Researcher: How does a nanobody grip a site that mixes bulky tryptophans, which call for nonpolar cover, with arginines, which call for polar partners? The target is a Peptidase_C39 like family protein from Actinomycetes, possibly just one domain of it.

The target sequence: MIAPDGLPWGRLKQPDRLSCGAAVLVVARMLSDEVYAGRVLPRFAEEVLATHREVVGWWPRALGTPPWALLRHLPGRHRLTRPDFAAVLAAAEHDPVPVYVGTRVLPRHVVLVVAAAHGTWVVYDPARGGLVTVDAEQHAQDRLPFGRWHHAWWALVPRATPGARPRTR

The starting nanobody: ELQLVESGGGLVQAGGSLTVSCAASGDTDNIAVMGWSRQAPGKERELVAEIDIEGDTDYADTVKGRFTISRDNAKNTLYLQMNSLKPEDTAMYYCAALQIRGVDMSFHWGQGTQVTVSG

Structure prediction before any mutation:
Amino acid sequence: MIAPDGLPWGRLKQPDRLSCGAAVLVVARMLSDEVYAGRVLPRFAEEVLATHREVVGWWPRALGTPPWALLRHLPGRHRLTRPDFAAVLAAAEHDPVPVYVGTRVLPRHVVLVVAAAHGTWVVYDPARGGLVTVDAEQHAQDRLPFGRWHHAWWALVPRATPGARPRTR
Amino acid sequence: ELQLVESGGGLVQAGGSLTVSCAASGDTDNIAVMGWSRQAPGKERELVAEIDIEGDTDYADTVKGRFTISRDNAKNTLYLQMNSLKPEDTAMYYCAALQIRGVDMSFHWGQGTQVTVSG
């Protein structure tokens, strides 16, 4: 329902280093549910921390939020896939797509692709509290612009995508 | 198939030290994280310490400064050095490992080794 430029992205920073997956989940819910977004915006950090406690079971803390926690709690059905640039770009025309990023040997962080624009991913990065763009060359060359996290590890792509930008279900 | 076997548990006086070990064998490729959890009688299992393949470590607040996790990759062995032991550290200590292969993830647990702190 809410367009990508309809959120105050600069105010949507994760409250601590372990909560990026929860932040992505909260933002995905906000994009799909305008009433929820209105209630949560003034309390974003509190909602992210509560969501983190709710969705994270036993999982190595070094890896943040487990992918199955996101798969279980995202609006709509998703599958864990390799982070193919074109597949994520196509899916992001209709639904936000979580992407795990990290070093070449470990996933370390989660970001949310909220739109496709001119052949690029438009990406919410909860560590910065903002949007950044990623083109195919950056992805292919492991030069992703997420601090030290240059490599894409996984994408959570909508199953049988419903064909819509972020929207209320 | 990855197998994990703990050893080195035992009885120790409060204030003492003990090292427990976990030998990994079998399919040891693609181990992303190893760690120690513990479970005291009647309590939930809790994370104690973990070390990832990049060497970064994390500890439960209750053990920080007293316990040190380390890994010898040549021997495929995980260690937990426990210093300044307290009766509250009495528990069965379990080794755990997470393997990641593309989109597949698998968890592995050992059978545990008992640590008992008297005093």

Modeller: The structures, and every verdict on whether binding rises, falls or holds, are computed rather than measured. Initially, acidic CDR2 residues face the target's R61 and R108, while CDR3 lies across its W58, W59, W68 and W154.

Researcher: What do the binder mutations E50F and E54F do?

Modeller: E50 hydrogen-bonds to the target backbone at R61 and A62; E54 bonds to target T103 and forms a salt bridge with R108. The calculation strongly disfavors the pair and yields no reliable complex. Phenylalanine cannot supply those polar bonds, which may be why.

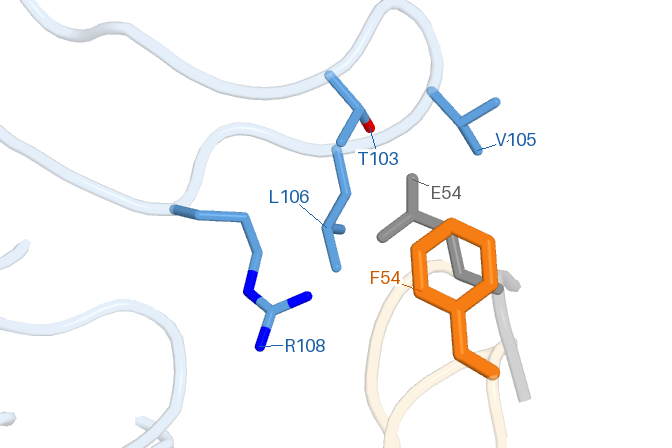
Binder E54F is shown near target T103, V105, L106 and R108, with the old side chain gray, the new one orange and target residues blue. Each close-up shows one of several predicted models, with close polar atoms joined by dashes; a bond that most other predictions lack is treated as absent in the text.

Researcher: And A32M with I100L?

Modeller: A32 grazes target L106, and I100 rests on target P107 and W154. This step comes out behind in the prediction. M32 now leans on L106 and L100 adds target W153, but binder E54 stops packing against target T103, perhaps offsetting those gains.

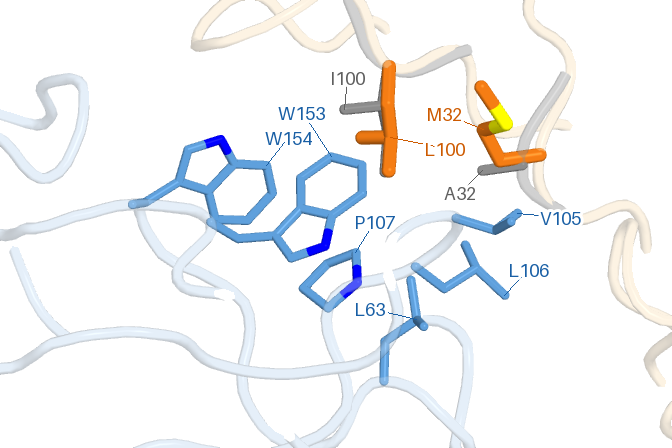
Binder I100L and A32M are shown with target L106, P107, W153 and W154.

Researcher: What about E54P with I100V?

Modeller: E54 engages target T103, V105, L106 and R108, while I100 meets P107 and W154. Predicted affinity increases, making this the current lead. P54 keeps only V105 and L106, and V100 only W154. Elsewhere, binder V33 gains target W59 and A62 and binder S37 gains target W58, while other contacts lapse. That resettling may compensate for the lost salt bridge.

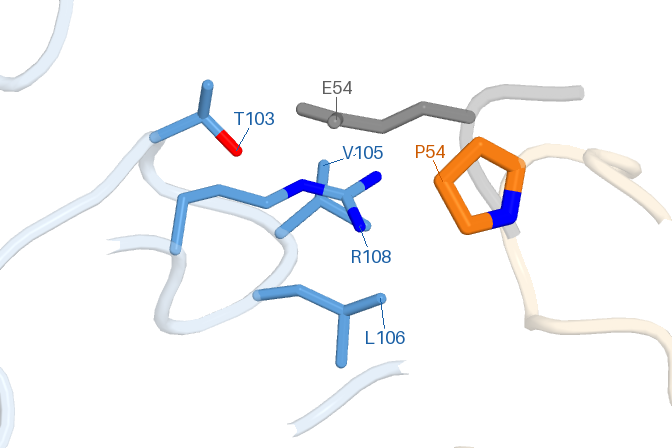
Binder E54P is shown beside target T103, V105, L106 and R108.

Researcher: From that lead, how do A97I and F107W fare?

Modeller: A97 only brushes target W59; F107 sits against target W59, P60 and W68. The mutations are predicted to impair binding severely, leaving no trustworthy pose. Both add bulk, so crowding is plausible.

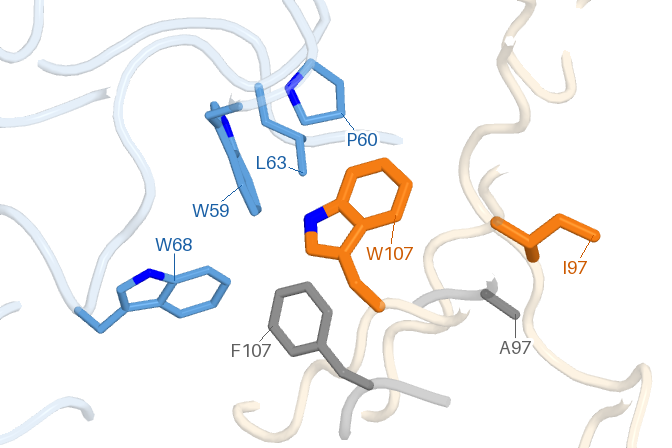
Binder F107W and A97I appear with target W59, P60, L63 and W68.

Researcher: What happens with I53F and G102W?

Modeller: I53 touches target L106, and the backbone of G102 hydrogen-bonds to target W154. Predicted affinity decreases sharply, and the binder's placement is uncertain. The loop may need glycine's flexibility, though the larger F53 could also be responsible.

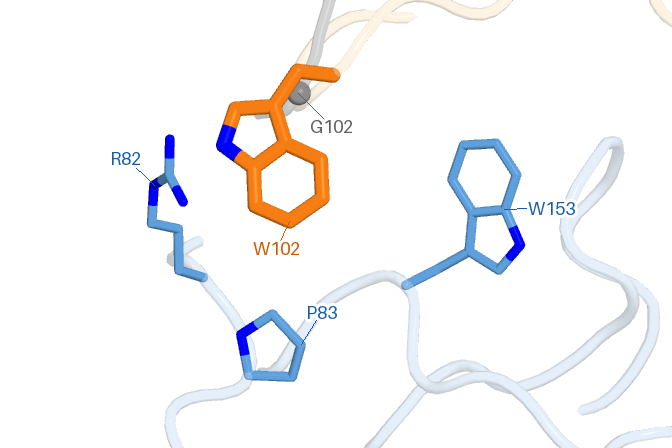
Binder G102W is drawn near target R82, P83 and W153.

Researcher: And M34L with V103Q?

Modeller: M34 hardly reaches target W59, whereas V103 lies along target L80, T81 and R82. The pair comes out far behind in the prediction, without a dependable structure. Polar glutamine may suit that patch poorly, or L34 may disturb the nanobody's core.

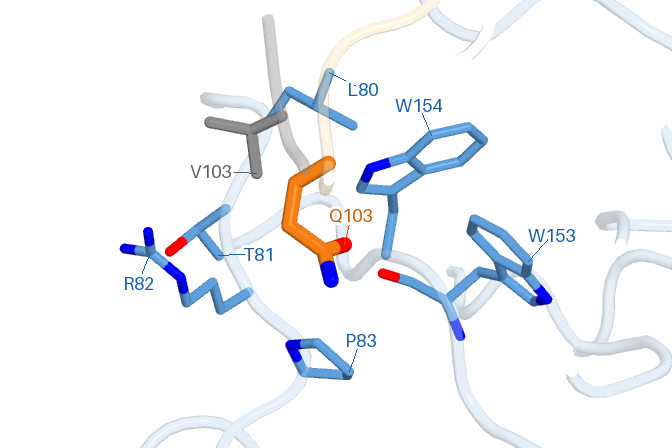
Binder V103Q appears with target L80, T81, R82 and W154.

Researcher: How about V100I with G102D?

Modeller: Both old residues meet target W154, the glycine through its backbone. This step is heavily disfavored by the calculation. Yet I100 adds target P107 and W153, and D102 keeps the backbone bond while pairing with target R82. Binder V33 and L47 lose target W59, so the cost may lie across the interface.

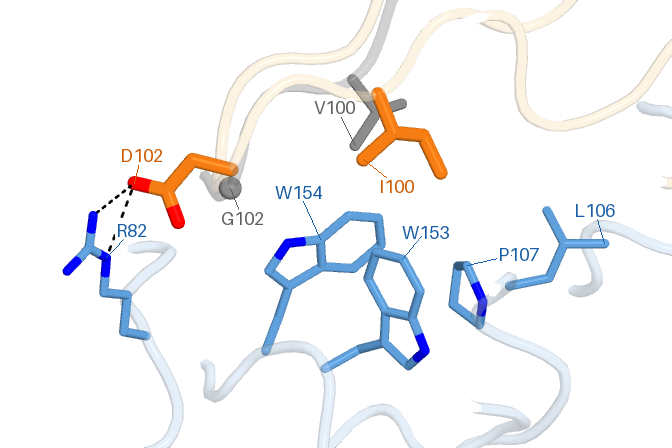
Binder V100I and G102D are shown with target R82, P107, W153 and W154.

Researcher: And G102D paired with I53V?

Modeller: I53 rests on target L106, and G102 bonds to target W154. Predicted affinity decreases greatly, with no credible pose. Every step replacing G102 has fared poorly, which suggests the glycine matters, although it never changes alone.

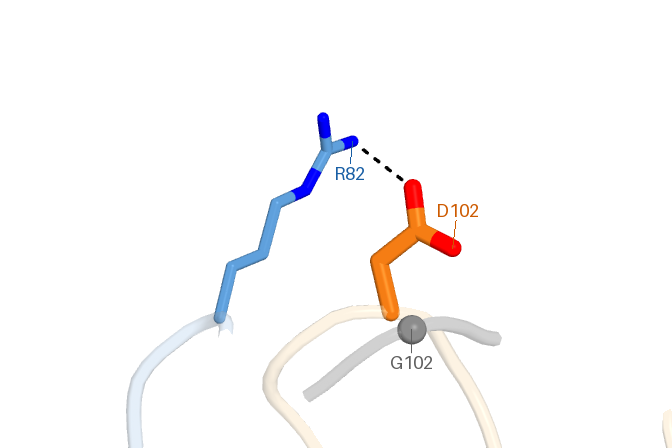
Binder G102D is shown beside target R82.

Researcher: What do P54Y and F107W give?

Modeller: P54 covers target V105 and L106; F107 contacts target W59, P60 and W68. The design falls far behind in the prediction, and its contacts cannot be assigned. F107W is shared with an earlier setback, hinting that tryptophan is too large here, but Y54 may contribute.

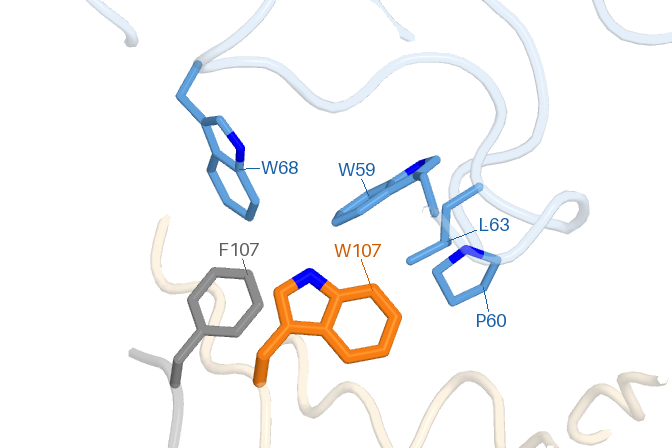
Binder F107W is drawn among target W59, P60, L63 and W68.

Researcher: What about D104E with S106D?

Modeller: Neither old residue contacts the target consistently. The step is predicted to impair binding greatly, and no reliable complex emerges. Contacts do not explain this; an altered CDR3 shape is one possibility.

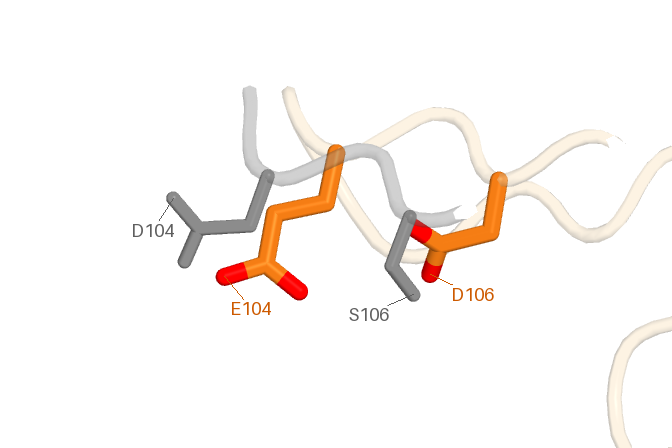
Binder D104E and S106D are shown, with no target residue close enough to draw.

Researcher: And E50Y with Y59E?

Modeller: E50 hydrogen-bonds to target W59 and the backbone of R61 and A62. The binder's Y59 bonds through its own backbone to target R61. The calculation strongly disfavors this pair and cannot place it with confidence. As with phenylalanine, a ring at position 50 probably cannot reproduce glutamate's bonding.

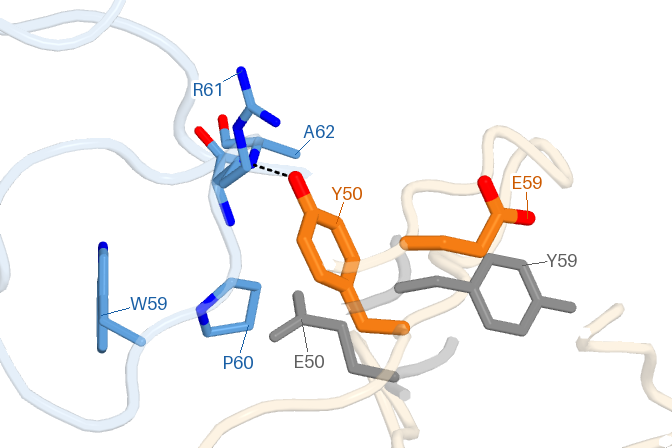
Binder E50Y and Y59E appear with target W59, P60, R61 and A62.

Researcher: How do V33Y and A97M fare?

Modeller: V33 nestles against target W59, P60 and A62, while A97 skims W59. Predicted affinity decreases steeply, with no convincing pose. There may be too little room for larger side chains.

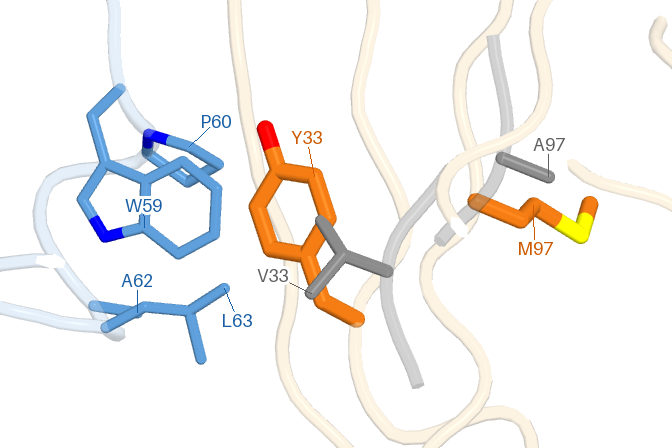
Binder V33Y and A97M are drawn with target W59, P60, A62 and L63.

Researcher: What about D58Y with V100I?

Modeller: Binder D58 forms a salt bridge with target R61, and V100 touches target W154. This step is favored by the calculation and becomes the current lead. Y58 lies against R61 and I100 keeps W154, though binder Y59 loses its backbone bond. An aromatic ring can suit arginine's flat, charged end, which may help, but neither mutation is tested alone.

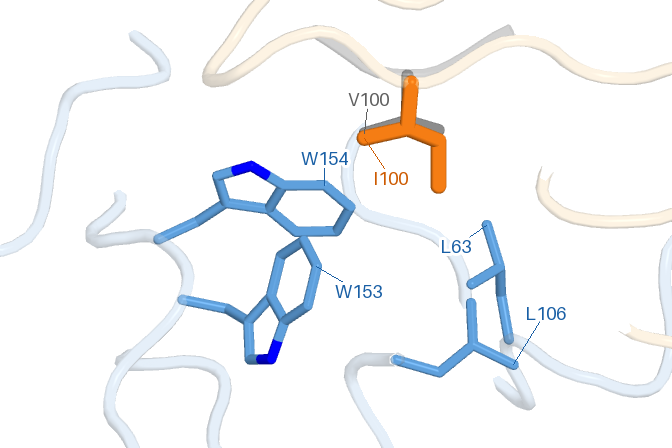
Binder V100I is shown near target L63, L106, W153 and W154.

Researcher: From there, what do V33W and A96M do?

Modeller: V33 contacts target W59 and A62, and A96 also meets W59. The pair comes out far behind in the prediction, with its placement unresolved. This again suggests tight space around the target's W59.

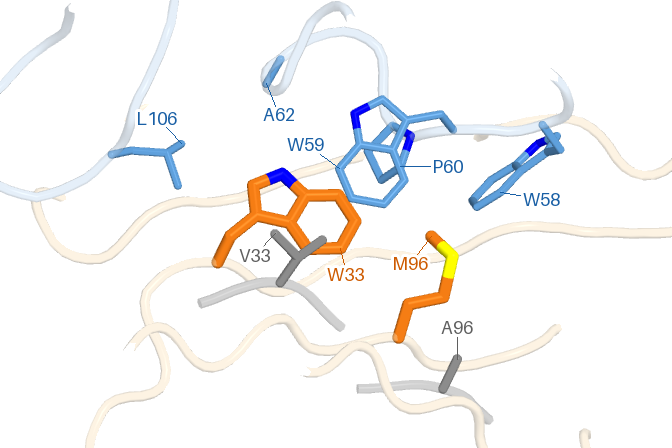
Binder V33W and A96M appear with target W58, W59, P60 and A62.

Researcher: And I53A with P54E?

Modeller: Both old residues lie on target V105 and L106. The mutations are predicted to improve binding, and the current lead takes both. A53 scarcely reaches that patch, while E54 covers it and regains the bonds to target T103 and R108. Those bonds plausibly help, but an earlier step advanced while losing them, so their value may depend on neighbors such as the smaller A53.

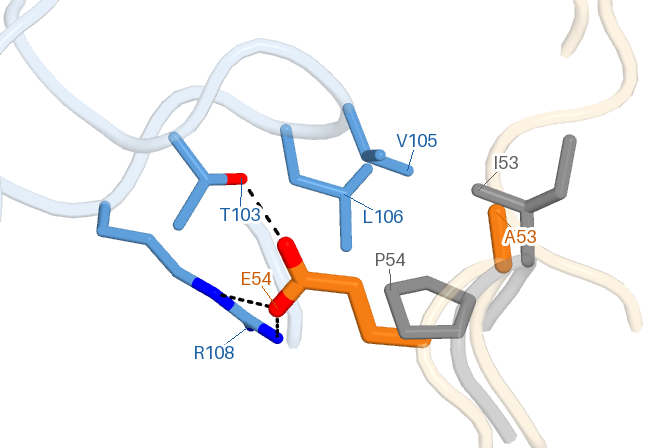
Binder P54E and I53A are shown with target T103, V105, L106 and R108.

Researcher: What happens with D104E and S106E?

Modeller: Neither D104 nor S106 has a lasting target contact. Predicted affinity is essentially unchanged, so the current lead stays. The glutamates find no steady partner either, although binder V33 regains target W59. Since the earlier D104E step differed in both its companion mutation and its lead, that setback cannot be pinned on S106D.

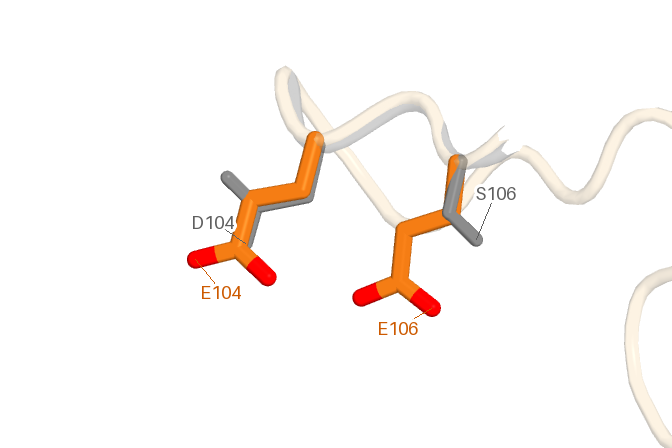
Binder D104E and S106E are drawn without target residues, none being near enough.

Researcher: And D52N with A53S?

Modeller: D52 touches target A62 and L106 and forms a salt bridge with R108; A53 grazes target V105 and L106. The step is strongly disfavored by the calculation. N52 keeps the packing without the salt bridge, and S53 remains peripheral. Binder S37 and R45 also lose target W58, and binder E50 loses its bond to target W59. The missing charge is a likely cause, though it is not isolated.

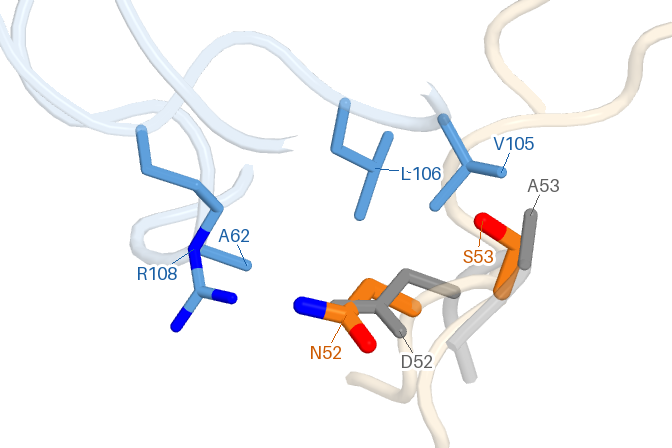
Binder D52N and A53S appear with target A62, V105, L106 and R108.

Researcher: Which design stands best overall?

Modeller: The lead from the I53A and P54E step, which comes out far ahead of the start in the prediction and has a confidently modelled interface. Positions 54 and 100 have returned to their original residues, leaving I53A and D58Y as the net mutations.

Its sequence is: ELQLVESGGGLVQAGGSLTVSCAASGDTDNIAVMGWSRQAPGKERELVAEIDAEGDTYYADTVKGRFTISRDNAKNTLYLQMNSLKPEDTAMYYCAALQIRGVDMSFHWGQGTQVTVSG

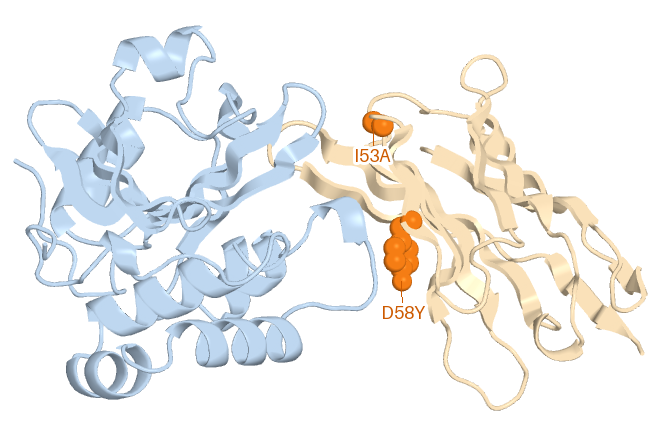
The whole final complex is shown with the target pale blue, the binder pale orange and side chains that differ from the start as orange spheres.

Researcher: So what does this target want from a binder?

Modeller: The predictions favor an acidic CDR2, with D52, E54 and D56 around target R108 and E50 bonding to target W59 and the backbone of R61 and A62. They also favor tyrosine at binder position 58, against target R61, combined with a small alanine at 53.

The rest is mostly nonpolar. Binder I100, M105 and F107 together cover target W59, W68, W153 and W154, and binder V103 lies along target L80 to R82. Framework L47 and W109 meet target W58 and W59, while binder G102 offers its backbone to target W154.

The calculations disfavor designs with aromatic rings at binder position 50, a neutral asparagine at 52, a replaced G102, or extra bulk at 33, 96, 97 and 107. All these warnings rest on paired mutations, so each is an inference. Additional contacts alone do not guarantee higher predicted affinity.